# Nanobody substitutions against Rotaria Maturase K

The target was Maturase K from Rotaria, possibly a single domain of the protein. The binding site lay mostly on beta strands, where charged and polar side chains mixed with hydrophobic ones.

Target sequence: MSPNSIIILLIDHFLCTRIQSQQIFREYVAKKDFFNGLKSGEFSIYDRFNRNLLFRLESRYDFLQKAELFAYPQRQIVGSIKNNFVMWLYDSDIQIFDMFYNQWIPGKITRTFPQFLFRYNIQYGNRRLFLEHLPFSFTSEIRDELAPSYVLARIRKRLSSLILPNTYDVQVYTNELPDAIYFLALSALDHNDSILGRSHQNTNGNKQ

Starting nanobody (VHH): EVQLVESGGGLVQAGGSLRLSCVASGIISDDDILAWYRQPPGNERDWVATISDDNIFYADSVKGRFTVSRDNAKNTLYLQMNSLEPEDTATYYCWDISDDIWGQGTLVTVSS

Backbone model:
Amino acid sequence: MSPNSIIILLIDHFLCTRIQSQQIFREYVAKKDFFNGLKSGEFSIYDRFNRNLLFRLESRYDFLQKAELFAYPQRQIVGSIKNNFVMWLYDSDIQIFDMFYNQWIPGKITRTFPQFLFRYNIQYGNRRLFLEHLPFSFTSEIRDELAPSYVLARIRKRLSSLILPNTYDVQVYTNELPDAIYFLALSALDHNDSILGRSHQNTNGNKQ
Amino acid sequence: EVQLVESGGGLVQAGGSLRLSCVASGIISDDDILAWYRQPPGNERDWVATISDDNIFYADSVKGRFTVSRDNAKNTLYLQMNSLEPEDTATYYCWDISDDIWGQGTLVTVSS
């Protein structure tokens, strides 16, 4: 084995360990429901093995778009998001049941055009976070504004989403915040993907 | 526009019972998420219970003593409070979580 092969293996190991230097506390697989013509933006959120349903995001129909997050198996409501449609902007109000405090805590998820095209601001109580899409990737990260070097959560869109309903891997690196924040942030991220026409996959099965 | 009005508060002896009502002046759908909160004198508001269309969830401090029910025909949410304790003394609020609308509250005083 050449000295150059040892150096390449050490560099590859160092790069892998640097990416994984933060402890992963929880992992999820979030699967978007097939669009049925009436409800959109619904997700089933499973454990890392894609076997046990842990959360479900369900949409409500009214003149303001609403969705609610349920924890399983009891179907306890643990979050809500109400979208305030504003052209060229994203603006939503969120409510999260924080099980540590046994309280509902308000927040907001917003994005202002144009300087931060793939960045959302997240307010949760007194915490200020941001969700940012990494360039040239299918990955978005959530970080605290006061400690931006630390990743709170990572959301990766699977490549299968190019031809199948969107599926996301969610990795959570903190135990200090409710995971509901990340699932409601995923709703915001996926909503924008639909608006930009990414979900406008033409059914090429029958051409006339 | 939805308005919420609580009623049924009053003075009761420890061990007694009261039923609170929360009447909505607008349309409440089965999809609305409703909650009971209480604010003890000089303290912050405490979560008591949440009702979604299928399930009701209670704070540990009231579980087994308090029961929430809903009458959609009357646009009314109920809180049945049994085995009342002096620590249950508070102003009780109804909250429409879906629309972020609070009632004005009804005072419950439990004497020892």

Residues were numbered sequentially along each chain, not by an antibody scheme. All structures were modelled, and effects on binding were predicted from them rather than measured.

The starting design was the first baseline. In CDR1, Asp31 rested against target Arg60, and Ile33 against target Glu68 and Ile77. Phe57 in CDR2 lay along target Gln74, Arg75 and Gln76. In CDR3, Trp95 and Ile97 met target Gln95 and Trp104, while Asp99 formed a salt bridge with target Lys66. From the framework, Tyr37 and the Arg45 backbone hydrogen-bonded to target Gln103, and Trp47 touched target Phe97. Tyr37 also leaned on target Trp104 and hydrogen-bonded to its backbone.

## N55D and F57N

The N55D and F57N mutant scored far below the baseline. In CDR2, Asn55 had grazed target Gln74 and Arg75, on the stretch that Phe57 covered. The mutant could not be placed reliably on the target, and the effects of the added charge and the lost ring could not be separated.

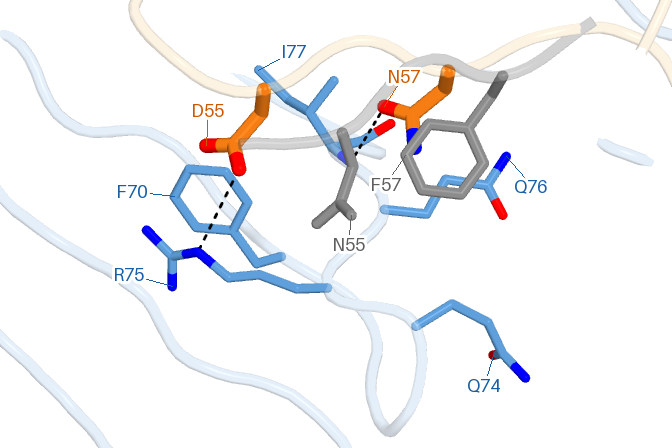
F57N and N55D near target Gln74, Arg75 and Gln76, with old side chains gray, new ones orange and target residues blue. Here and below, any dashes link polar atoms that lie close in one sampled model; the text goes by what most predictions agree on, which may be fewer bonds.

## I33P

I33P scored well below the baseline. Binder Ile33 had packed against target Glu68 and Ile77, and no dependable pose emerged with proline. Proline restricts the backbone and lacks an amide hydrogen, so it may have distorted this end of CDR1.

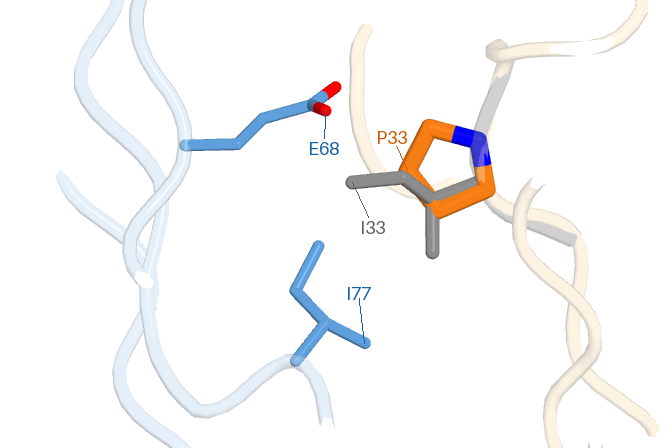
I33P overlaid on the baseline pose, beside target Glu68 and Ile77.

## S52R and F57G

Together, S52R and F57G scored below the baseline. A long, positive side chain replaced binder Ser52, which had only brushed target Phe70, while glycine removed the side chain facing target Gln74 through Gln76. Crowding or a looser CDR2 could have contributed, but the new contacts were uncertain.

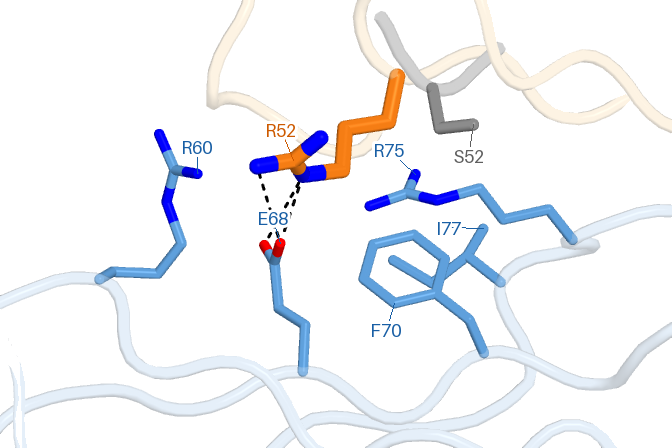
S52R among target Arg60, Glu68, Phe70, Arg75 and Ile77.

## D99Y

With D99Y, the design scored far below the baseline. Tyrosine could not reproduce the charge pairing between binder Asp99 and target Lys66. That loss was a plausible cause, although the ring's own position remained unresolved.

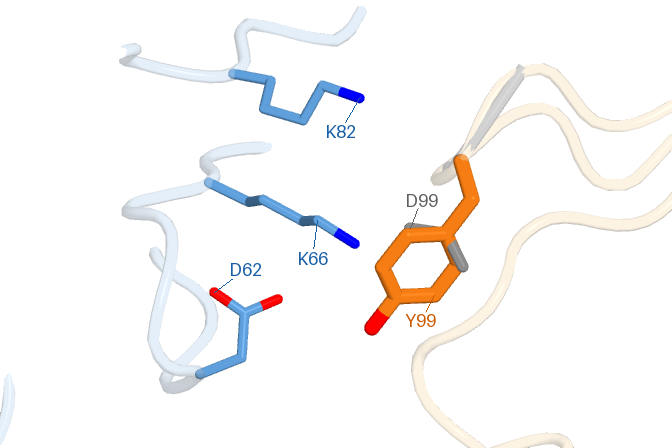
D99Y superimposed on the baseline pose, near target Asp62, Lys66 and Lys82.

## D53Q and W95E

The pair D53Q and W95E scored a long way below the baseline. Binder Asp53 had no lasting target contact, whereas Trp95 had pressed against target Gln95 and Trp104. Exchanging that broad ring for a carboxylate seemed the likelier cause, but neither substitution was tested alone and no reliable complex resulted.

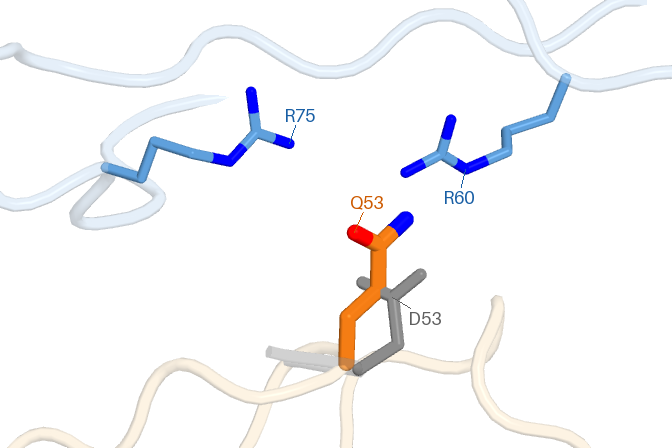
D53Q laid onto the baseline pose, with target Arg60 and Arg75.

## S52Q and F57N

Combining S52Q with F57N gave a mutant that scored far below the baseline. It lengthened the binder side chain near target Phe70 and shortened the one along target Gln74 through Gln76, leaving the pose uncertain. F57N had now appeared in two unfavorable pairs, without its own effect being isolated.

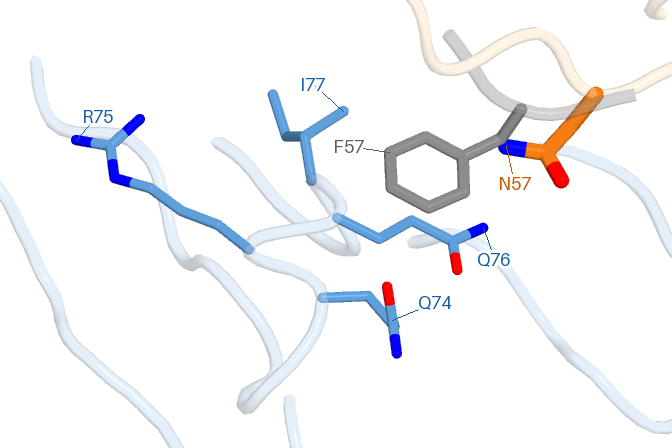
F57N beside target Gln74, Arg75, Gln76 and Ile77.

## S52I

On its own, S52I scored far below the baseline. Binder Ser52 had made only glancing contact with target Phe70, and isoleucine yielded no trustworthy placement. With the arginine and glutamine mutants, this suggested that the position had little room for a larger side chain.

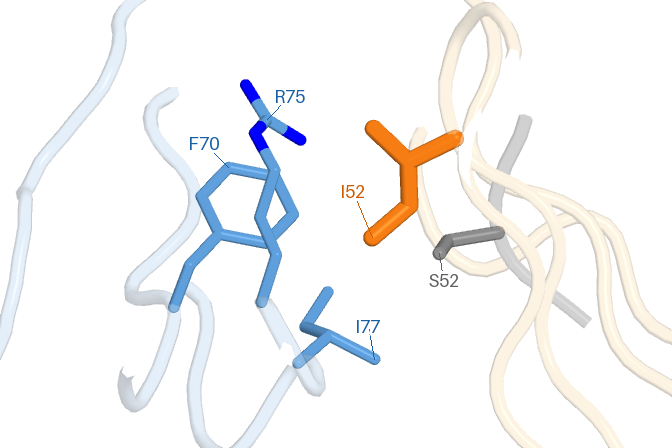
S52I near target Phe70, Arg75 and Ile77.

## N55G

N55G scored below the baseline by a wide margin. The light contact of binder Asn55 with target Gln74 and Arg75 did not explain so large a drop, and the mutant's contacts could not be assigned. Glycine may have made the CDR2 turn too flexible.

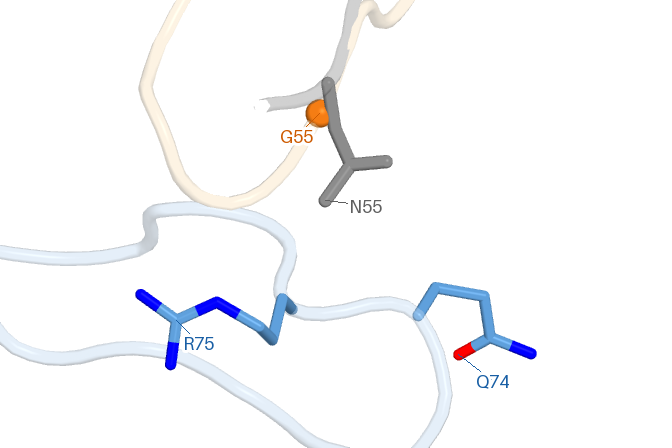
N55G overlaid on the baseline pose, next to target Gln74 and Arg75.

## S98A

The S98A mutant scored far below the baseline. In CDR3, Ser98 had sat just within reach of target Lys66, Glu68 and Lys82. Alanine removed a hydroxyl that perhaps suited these charged neighbors, though faint old contacts and an unsettled new pose offered little evidence.

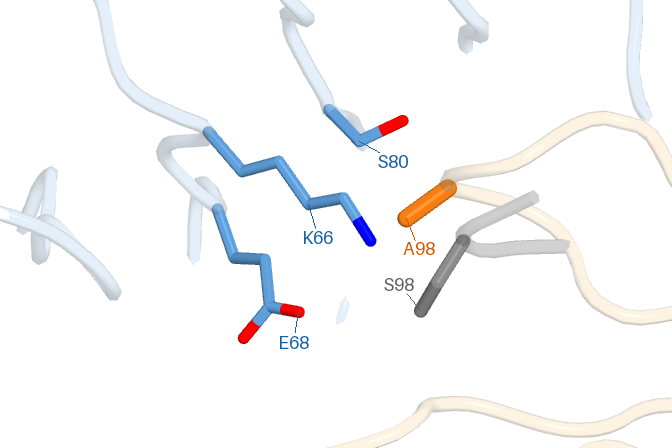
S98A with target Lys66, Glu68 and Ser80.

## D31Q and D99A

D31Q paired with D99A scored well below the baseline. The binder gave up negative charges beside target Arg60 and Lys66, and no clear binding arrangement was predicted. The result echoed D99Y, pointing toward the lost salt bridge, but the part played by D31Q was unknown.

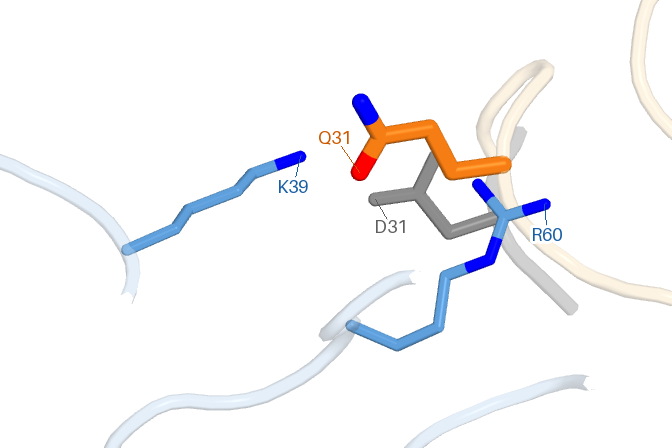
D31Q near target Lys39 and Arg60.

## F57Q and S98R

The mutant carrying F57Q and S98R scored far below the baseline. A flexible amide replaced the binder's ring along target Gln74 through Gln76, and arginine brought positive charge toward target Lys66 and Lys82. Repulsion was possible despite nearby target Glu68, but the pose was unreliable and either substitution could have been responsible.

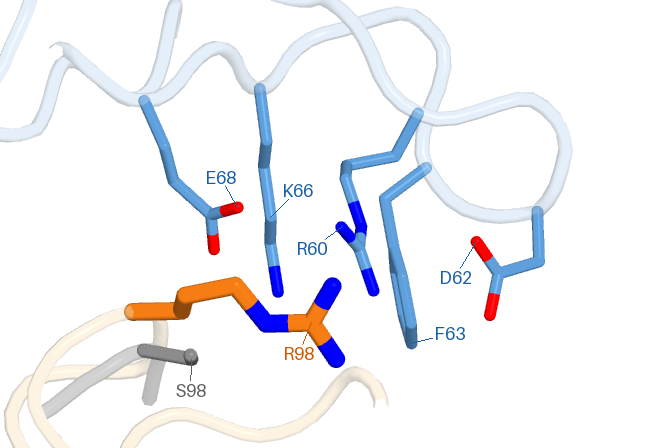
S98R among target Arg60, Asp62, Phe63, Lys66 and Glu68.

## F57V

F57V scored far below the baseline. Valine kept binder position 57 hydrophobic but had less reach than the ring that had spanned target Gln74, Arg75 and Gln76. No convincing pose was found, so a small nonpolar side chain apparently did not suffice on this polar stretch.

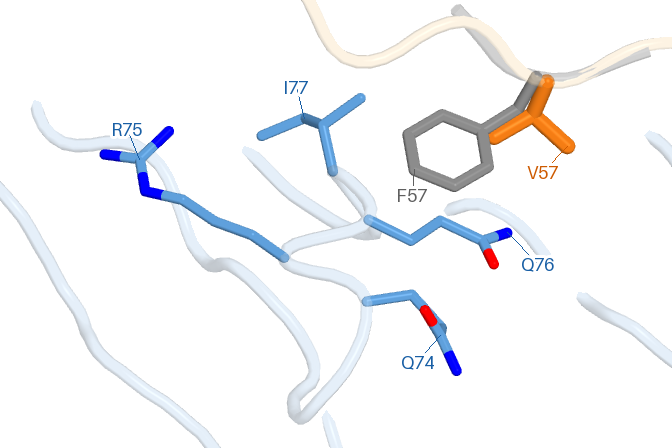
F57V facing target Gln74, Arg75, Gln76 and Ile77.

## F57T

F57T scored above the baseline and was carried forward. Binder Thr57 kept only the contact with target Gln76, but the interface adjusted around it. Binder Thr50 gained packing and a hydrogen bond with target Trp104, and binder Asn55 hydrogen-bonded to the backbone of target Arg75. Binder Tyr37 lost its packing against Trp104.

Threonine and valine are nearly the same shape, so their contrast pointed to the hydroxyl rather than to size alone. A compact polar group may have let CDR2 settle more favorably, although no hydrogen bond from Thr57 to the target appeared.

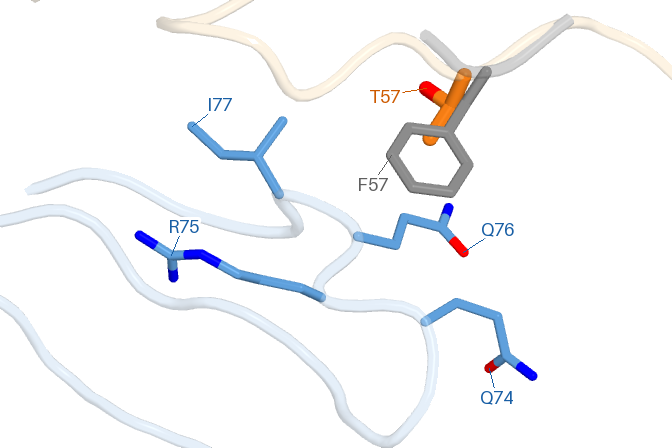
F57T alongside target Gln74, Arg75, Gln76 and Ile77.

## I33L

Added to F57T, I33L scored above the baseline and was retained. Binder Leu33 stayed against target Ile77 and traded target Glu68 for Trp104, while binder Asn55 gained packing against target Phe70. Moving the side chain's branch point probably directed its hydrocarbon toward more suitable, nonpolar neighbors.

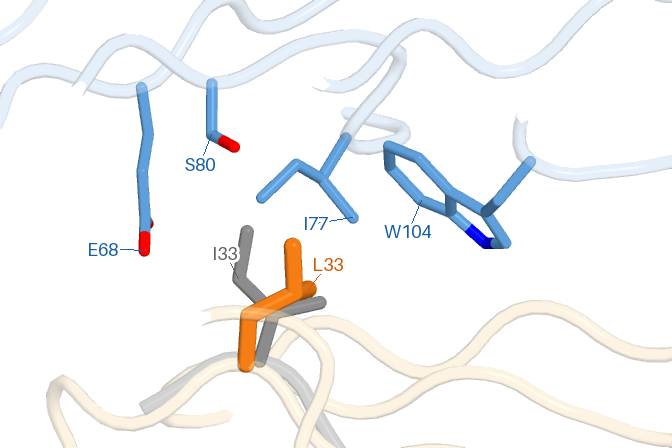
I33L among target Glu68, Ile77, Ser80 and Trp104.

## I97S

I97S scored far below the baseline, which now held F57T and I33L. Binder Ile97 had joined Trp95 in covering target Gln95 and Trp104. The serine mutant could not be positioned with confidence, and its short polar side chain probably offered too little surface to the target's indole ring.

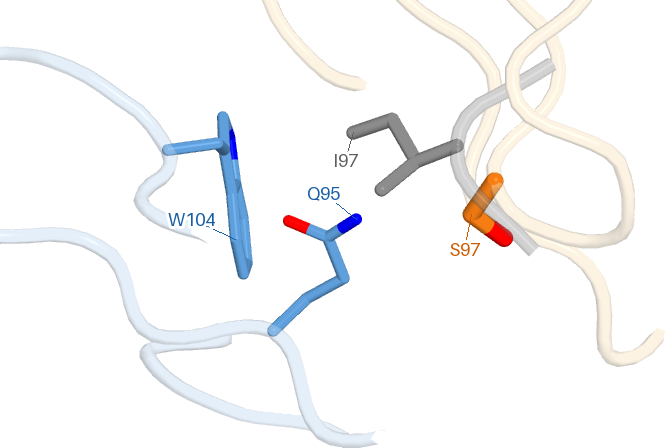
I97S superimposed on the baseline pose, beside target Gln95 and Trp104.

## D31Q and S98Y

D31Q with S98Y scored far above the baseline, and both substitutions were kept. Binder Gln31 still rested on target Arg60, and it also reached target Tyr61 and hydrogen-bonded to its backbone. Where binder Ser98 had skimmed target Lys66 and Lys82, Tyr98 packed across Lys66, Glu68, Ser80 and Lys82 and hydrogen-bonded to Glu68. Binder Ser52 gained a hydrogen bond to target Arg60.

Tyrosine plausibly suited this patch because its ring could lie on the lysines' hydrocarbon stems while its hydroxyl met the carboxylate. Both substitutions added contacts, however, and neither could be credited alone.

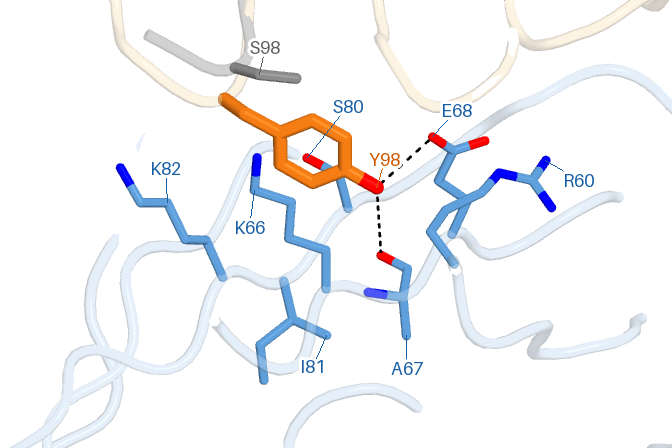
S98Y with target Arg60, Lys66, Glu68, Ser80 and Lys82.

## The final design

The best design carried D31Q, I33L, F57T and S98Y. It scored far above the starting nanobody, and its interface was predicted with confidence.

Final sequence: EVQLVESGGGLVQAGGSLRLSCVASGIISDQDLLAWYRQPPGNERDWVATISDDNITYADSVKGRFTVSRDNAKNTLYLQMNSLEPEDTATYYCWDIYDDIWGQGTLVTVSS

In this model, binder Asp99 paired with target Lys82 instead of Lys66, and binder Ser52 hydrogen-bonded to target Glu68 as well as Arg60. Binder Leu33 retained only its contact with target Ile77, while binder Tyr37 again packed against target Trp104.

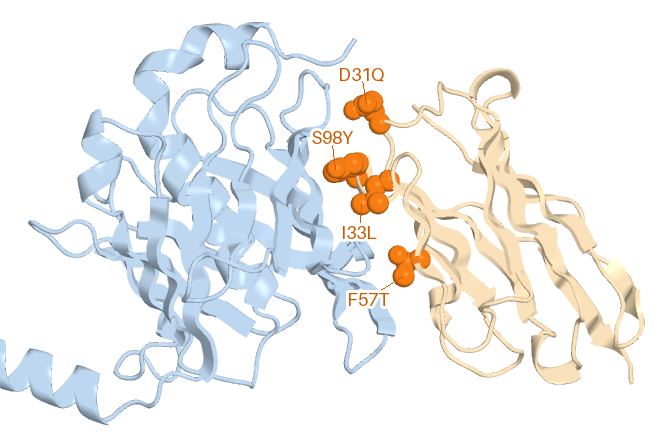
The whole final complex, with the target pale blue, the binder pale orange and side chains that differ from the start as orange spheres.

## What this target wanted from a binder

The predictions favored substantial hydrophobic cover around target Trp104, supplied by binder Trp95 and Ile97 with support from Tyr37 and Thr50. Nearby, leucine at binder position 33 suited target Ile77. Framework contacts with target Gln103 and Phe97 were present in both the starting and final designs, though never tested by substitution.

At the target's charged patch of Lys66, Glu68 and Lys82, the favored binder kept an acidic residue at 99 and placed tyrosine at 98, together with glutamine at 31 reaching target Arg60 and Tyr61. In CDR2, the models preferred compact polar side chains: serine at 52, asparagine at 55 and threonine at 57.

For predicted binding, the choices to avoid were proline at binder position 33, bulk at 52, glycine at 55, valine at 57, serine at 97, alanine at 98 and loss of the charge at 99. Glutamate at 95, arginine at 98, aspartate at 55 and asparagine, glycine or glutamine at 57 also looked unfavorable, but only on the evidence of paired substitutions.